# An antibody Fv against a PadR family regulator, variant by variant

The starting design is an antibody Fv set against a PadR family transcriptional regulator from Paenibacillus.

Target sequence: MEIRKEWLKGYIDFILLSLLSQNDLYGYEMSKAIKKTSQDLFELKEGTLYPALKRMEQKGWIEGYWSESEGAARRKYYKITITGQVEFNHSQKEWIVLKAILEMFLEANQHEKN

Starting heavy and light chains: VH: DVQLQESGPSLVKPSQTLSLTCSVTGDSLSDYLWSWIRKFPGNRLEYMGYVTNSRNDHYNPSLKSRISITRDTSKNQYYLDLNSVTTEDTATYYCANIELDYWGQGTLVTVSA VL: DIVLTQSPATLSVTPGNSVSLSCRASQSVGNHLHWYQQKSHESPRLLIKYATERDSGIPSRFRGRGRGTRFRLSINSVETEDFGMYFCQQFHGSHATFGGGTKLEIK

Every structure here is a prediction, and each effect on binding is computed from those structures rather than measured. Numbering runs sequentially along each chain and follows no antibody scheme.

The Fv sits mainly on the target helix bearing I82, T83, Q85, V86 and N89. Heavy Y47, Y50 and I98 surround target I82, while heavy L33, T52 and E99 lie further along the helix. Light H32 and F91 rest against target T83, and the backbone of light G93 hydrogen-bonds to that of target I82. At the edges, heavy S54 and R55 meet the target stretch from L20 to D24, and light S94 reaches target E63.

Each variant is compared with the parent, meaning the best design up to that point.

## Light F91T and H92S

Light F91T and H92S, both in CDR-L3, are together predicted to be harmful. The threonine keeps the backbone hydrogen bond to target T83, adds a side-chain bond and touches target I82, but it does not reproduce the ring's packing against T83. Light G93 also loses its backbone bond to target I82, while light 92 stays marginal. The new polar contact may be poor compensation for these losses, and the starting design remains the parent.

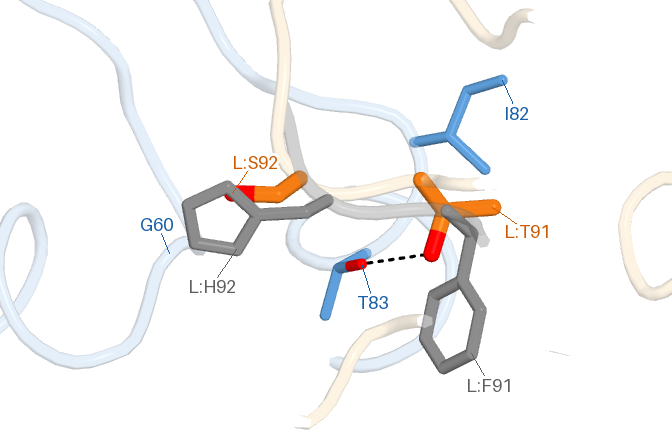
Light F91T and H92S beside target G60, I82 and T83, with old side chains in gray, new ones in orange and target residues in blue. Here and below, any dashes link polar atoms that lie close in one sampled model; a bond that most other predictions lack is treated as absent in the text.

## Heavy S54F and I98L, light G30Q

With heavy S54F, heavy I98L and light G30Q, predicted affinity increases. In CDR-H2, heavy F54 gives up serine's hydrogen bond to the target S21 backbone but still lies against target Q22. In CDR-H3, heavy L98 covers target I82, Q85 and V86 as isoleucine did. Light Q30 reaches the backbone of target Q58 from CDR-L1, where glycine had no side chain to offer.

Elsewhere, heavy E99 gains a bond to target H90, and heavy R55 loses one to target L20. No single replacement can be credited, and all three pass into the new parent.

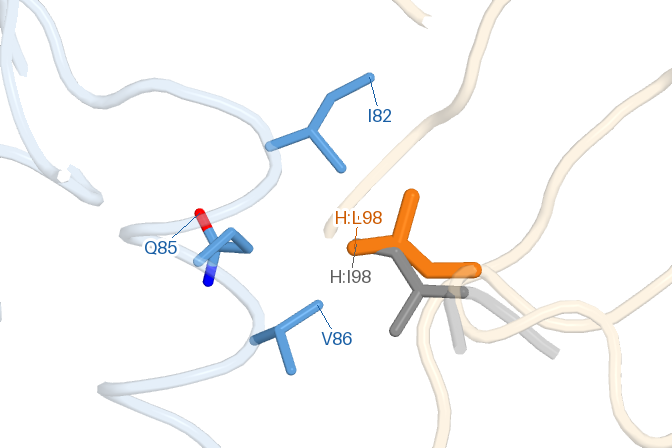
Heavy I98L with target I82, Q85 and V86.

## Heavy R55G, light Q30G and H92Y

Combining heavy R55G with light Q30G and H92Y is expected to hurt. The glycines remove anchors on both flanks: the salt bridge from heavy R55 to target D24, and the bond from light Q30 to target Q58. Light Y92 only grazes target T81. New contacts from the heavy chain to target F88, Q92 and K93 apparently fail to compensate, so the parent is kept.

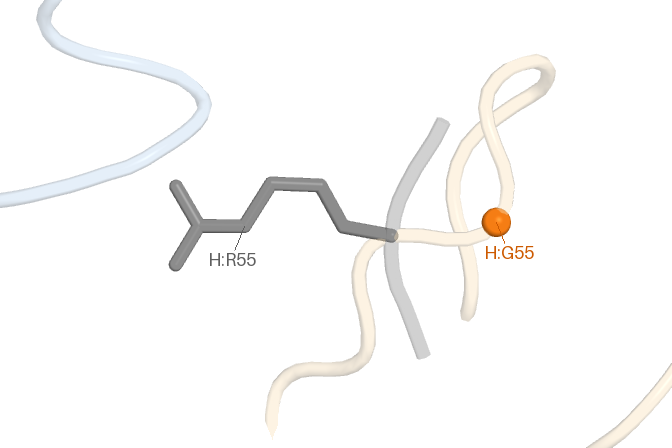
Heavy R55G, with the old binder laid onto the new pose and no target residue close enough to be drawn.

## Light Y50R and A96G

After light Y50R and A96G, predicted binding is sharply reduced. Neither original residue does much directly: light Y50 in CDR-L2 brushes target V86 and H90, and light A96 brushes target I82. The arginine finds no steady partner, and the glycine stays marginal. However, light F91 loses its packing against target T83, and light G93 its backbone bond to target I82. An indirect disturbance of CDR-L3 is a plausible cause. Both replacements are dropped.

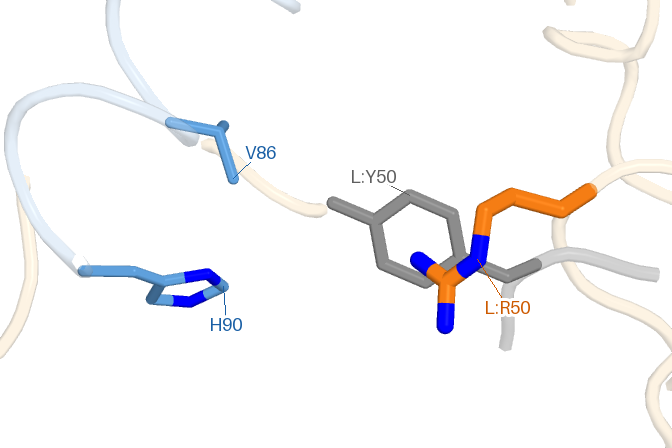
Light Y50R with target V86 and H90.

## Light H32Q, Y50W and A96I

Light H32Q, Y50W and A96I leave predicted binding essentially unchanged. Light Q32 hydrogen-bonds to target T83 where histidine leaned on it, light I96 makes fuller contact with target I82, and light W50 remains peripheral. Meanwhile, hydrogen bonds from light Q30, light F91 and heavy E99 disappear. Gains and losses may simply cancel, and the parent stands.

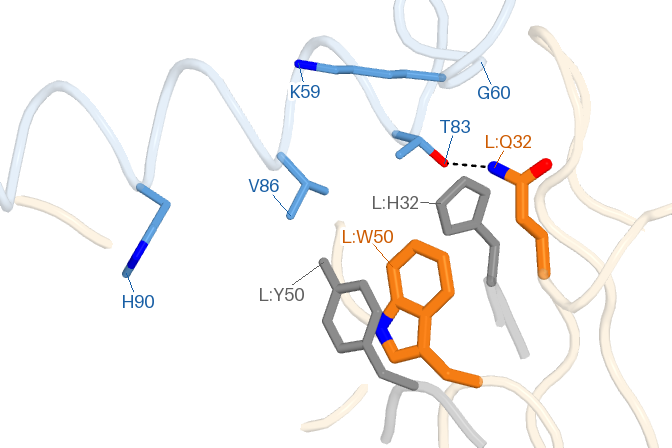
Light H32Q and Y50W with target K59, G60, T83, V86 and H90.

## Heavy N53Q and light S94D

The variant carrying heavy N53Q and light S94D outperforms the parent in silico. Heavy 53 has no steady target contact before or after. Light 94 trades a backbone hydrogen bond to target E63 for a salt bridge with target K79, although the aspartate also sits near the like charge of E63. The attraction plausibly outweighs the repulsion, but an indirect effect of heavy Q53 cannot be excluded. Both replacements are carried forward.

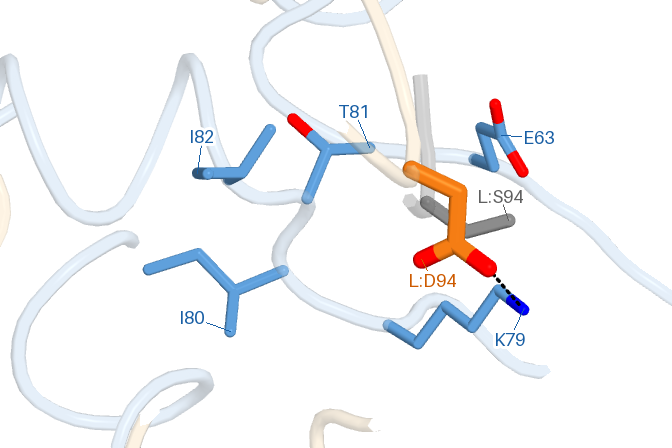
Light S94D with target E63, K79, I80, T81 and I82.

## Heavy H58Y, light H95S and A96S

Heavy H58Y, together with light H95S and A96S, lowers predicted affinity. Heavy H58 only skims target I80, whereas the tyrosine settles against target I82. Framework residue heavy Y47 loses its own contact with I82, so one ring may just displace another. The light-chain serines stay at the fringe of target I82, and although light D94 gains contacts, heavy R55 loses its salt bridge. The variant is set aside.

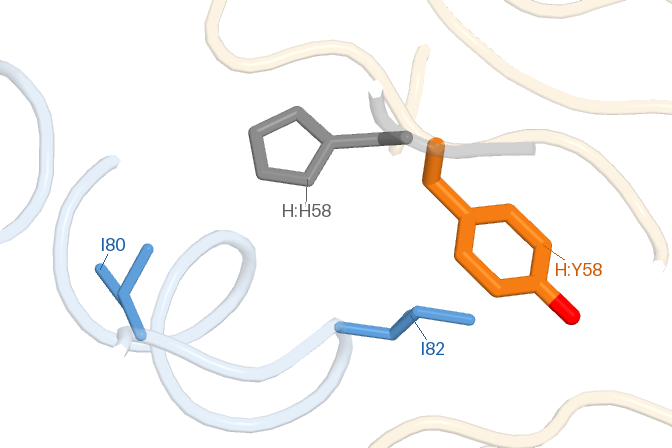
Heavy H58Y with target I80 and I82.

## Heavy E99D, light F91L and G93N

Heavy E99D with light F91L and G93N is predicted to be very harmful. In the parent, heavy E99 lies against target V86 and hydrogen-bonds to target N89; the shorter aspartate loses that bond and most of the packing. Light L91 keeps its backbone bond to target T83 but packs against target I82 instead. Light N93 retains the backbone link to I82 and loses glycine's bonds to T83. The grip on the helix seems to loosen in several places, and nothing is kept.

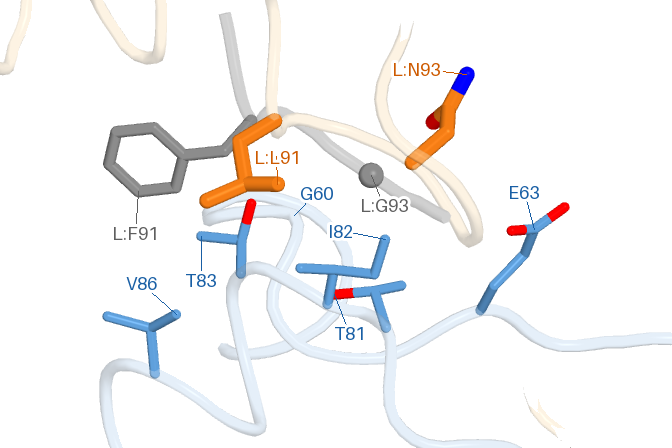
Light G93N and F91L with target G60, E63, T81, I82, T83 and V86.

## Heavy R55P and L98R, light G93L

With heavy R55P, heavy L98R and light G93L, predicted affinity decreases steeply. The Fv adopts a different pose, without the heavy 55 salt bridge or the light 93 backbone bonds. Heavy R98 hardly reaches target I82 and T83, whereas leucine covered target I82, Q85 and V86. A charged group probably suits that largely nonpolar patch poorly, though the rearrangement obscures individual effects. The parent is retained.

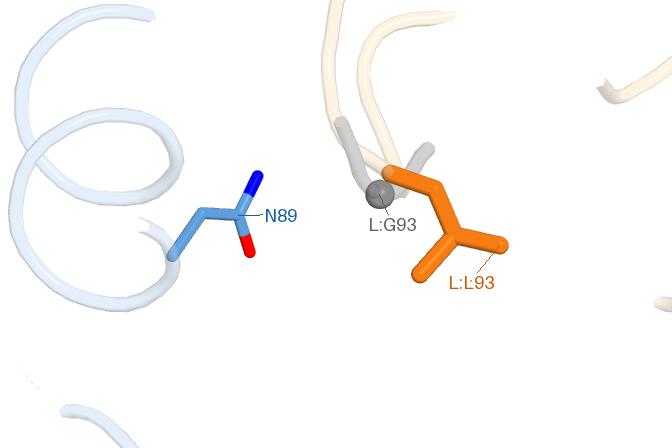
Light G93L with target N89, the old binder laid onto the new pose.

## Heavy Y50D and R55S

The CDR-H2 pair heavy Y50D and R55S underperforms in silico. Heavy Y50 covers target I82 and Q85, and heavy R55 pairs with target D24. Neither small, polar substitute holds a steady contact, and the pose changes. Removing a broad ring and a charge pair together may leave too little to hold this loop on its site. Neither replacement is adopted.

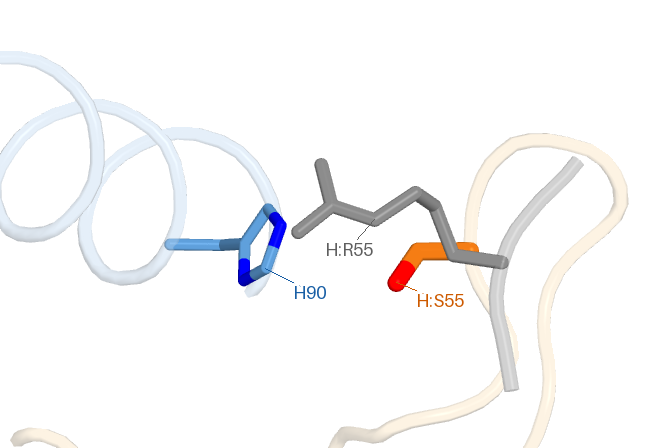
Heavy R55S with target H90, the old binder laid onto the new pose.

## Heavy Y50H and E99L, light F91Y

Heavy Y50H, heavy E99L and light F91Y are expected to hurt considerably. Heavy H50 still reaches target I82 but not Q85. Heavy L99 keeps contact with target V86, yet its side chain cannot hydrogen-bond to target N89. Light Y91 touches target I82 and loses both its packing and its backbone bond with target T83. Heavy Y47 and L98 shed contacts too, suggesting that even modest changes can unsettle the core. The parent stays.

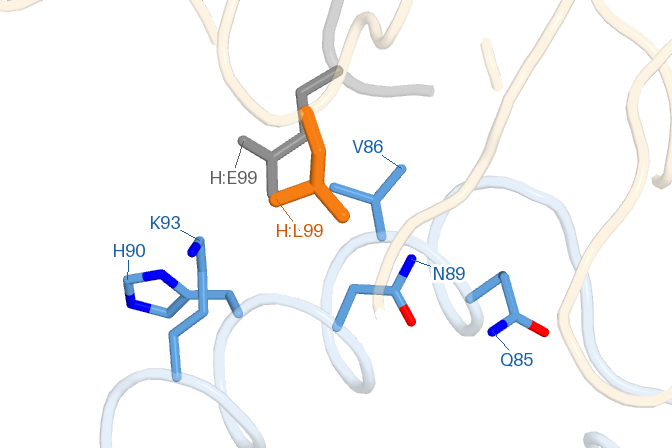
Heavy E99L with target Q85, V86, N89, H90 and K93.

## Heavy Y50D and F54E, light H92Q

For heavy Y50D, heavy F54E and light H92Q, predicted binding is reduced. The acidic residues lose the contacts that the rings made with target I82, Q85 and Q22. Light Q92 bonds to target S21 and Q85, but in a different pose, so these bonds are not additions to the parent's interface. Both variants containing heavy Y50D change pose, which hints that the tyrosine helps position the Fv. This one is also discarded.

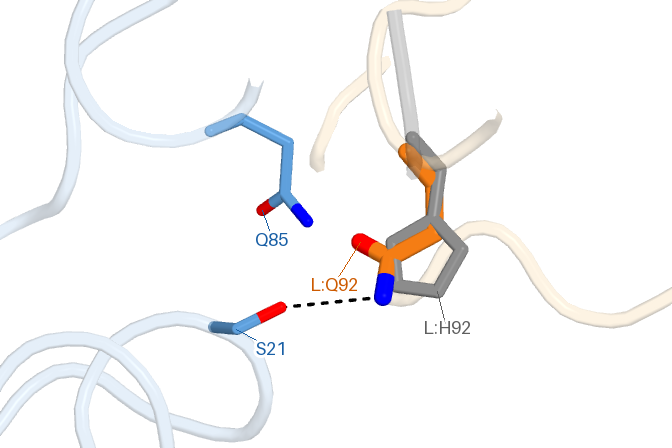
Light H92Q with target S21 and Q85, the old binder laid onto the new pose.

## Heavy Y50N and light G93T

Pairing heavy Y50N with light G93T brings a large drop in predicted affinity. The asparagine leaves target I82 and Q85 without the tyrosine's cover. Light T93, like asparagine there earlier, keeps the backbone bond to target I82 but loses those to T83. Glycine's small size and backbone freedom may be what lets CDR-L3 approach so closely. The parent carries on.

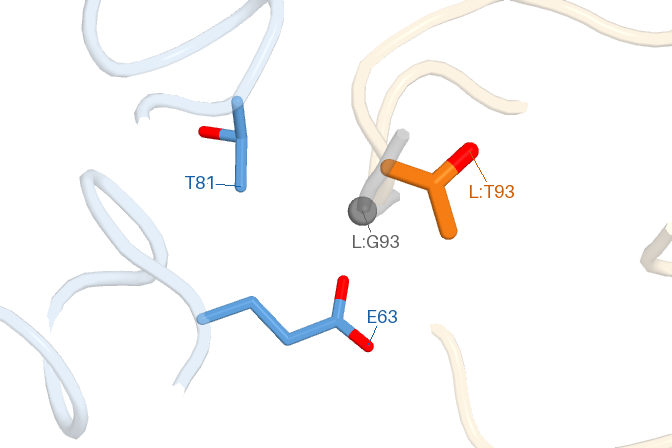
Light G93T with target E63 and T81.

## Heavy Y50F, light Q30I and F91L

Heavy Y50F with light Q30I and F91L strongly underperforms in silico. Heavy F50 preserves the tyrosine's contacts. Light I30 still touches target K59 but loses the bond to the target Q58 backbone, and light L91 again moves its packing from target T83 to I82. These modest differences do not fully explain so large a drop, though every replacement of light F91 has lost the T83 packing and appeared in a poorer variant. None of these is kept.

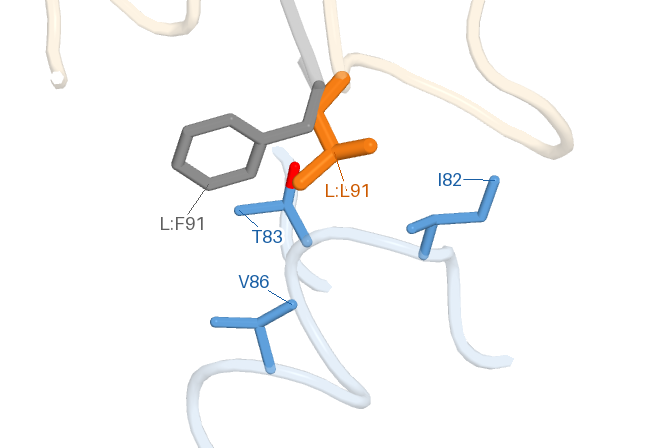
Light F91L with target I82, T83 and V86.

## Heavy Y32D and N56R

Heavy Y32D and N56R are predicted to be harmless, with no clear gain. Neither original residue has a steady target contact. From CDR-H1, heavy D32 now bonds to target N89 and forms a salt bridge with target K93. Heavy R56 bonds to the backbone of target L20 and S21, lies along Q22 and N23, and pairs with D24, while heavy R55 loses that pairing. The new arginine thus partly takes over an existing job, and exposed polar contacts may barely repay the cost of shedding water. The parent is unchanged.

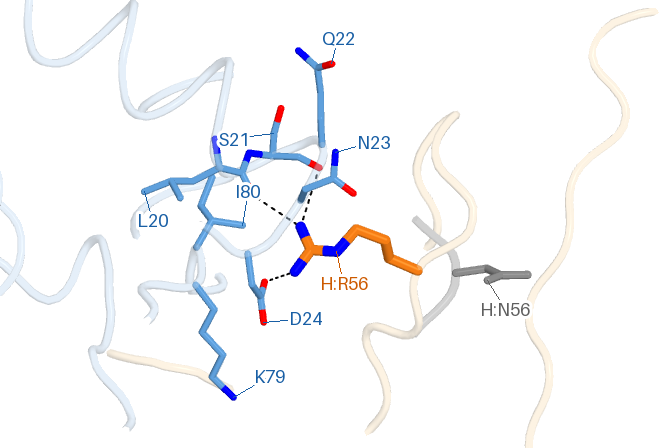
Heavy N56R with target L20, S21, Q22, N23, D24, K79 and I80.

## The final design

The best design overall carries heavy N53Q, S54F and I98L with light G30Q and S94D. Its predicted binding is greatly improved over the start, and the modelled interface is moderately confident.

Final heavy and light chains: VH: DVQLQESGPSLVKPSQTLSLTCSVTGDSLSDYLWSWIRKFPGNRLEYMGYVTQFRNDHYNPSLKSRISITRDTSKNQYYLDLNSVTTEDTATYYCANLELDYWGQGTLVTVSA VL: DIVLTQSPATLSVTPGNSVSLSCRASQSVQNHLHWYQQKSHESPRLLIKYATERDSGIPSRFRGRGRGTRFRLSINSVETEDFGMYFCQQFHGDHATFGGGTKLEIK

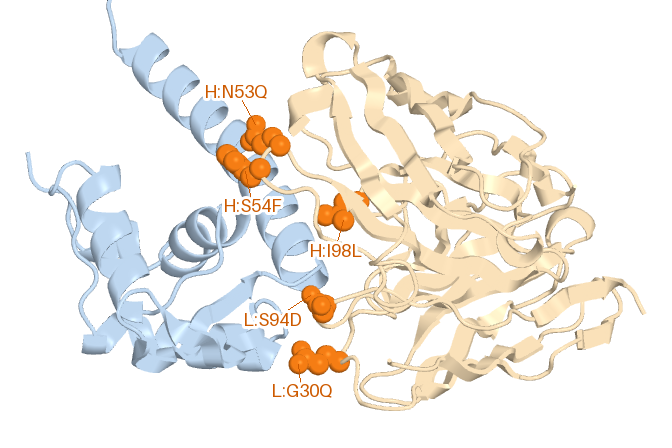
The whole final complex, with the target in pale blue, the binder in pale orange and side chains that differ from the start as orange spheres.

## What this target wants from a binder

The predictions favor a close fit around target I82, T83, Q85 and V86. That means aromatic rings at heavy 47 and 50, an aliphatic side chain such as leucine at heavy 98, phenylalanine at light 91, and glycine at light 93 for backbone bonding. Glutamate at heavy 99 has the length and polarity to touch target V86 and bond to N89.

At the rim, they favor a CDR-H2 arginine facing target D24, aspartate at light 94 facing target K79, and glutamine at light 30 reaching the target Q58 backbone. Phenylalanine at heavy 54 fits beside target Q22. Because replacements come in groups, these individual preferences remain inferences.

The predictions argue against small polar residues at heavy 50, a charge at heavy 98, any of the tested side chains at light 93, and disturbing the ring at light 91. Extra contacts alone are no guarantee of better predicted binding, especially when they displace ones the binder already makes.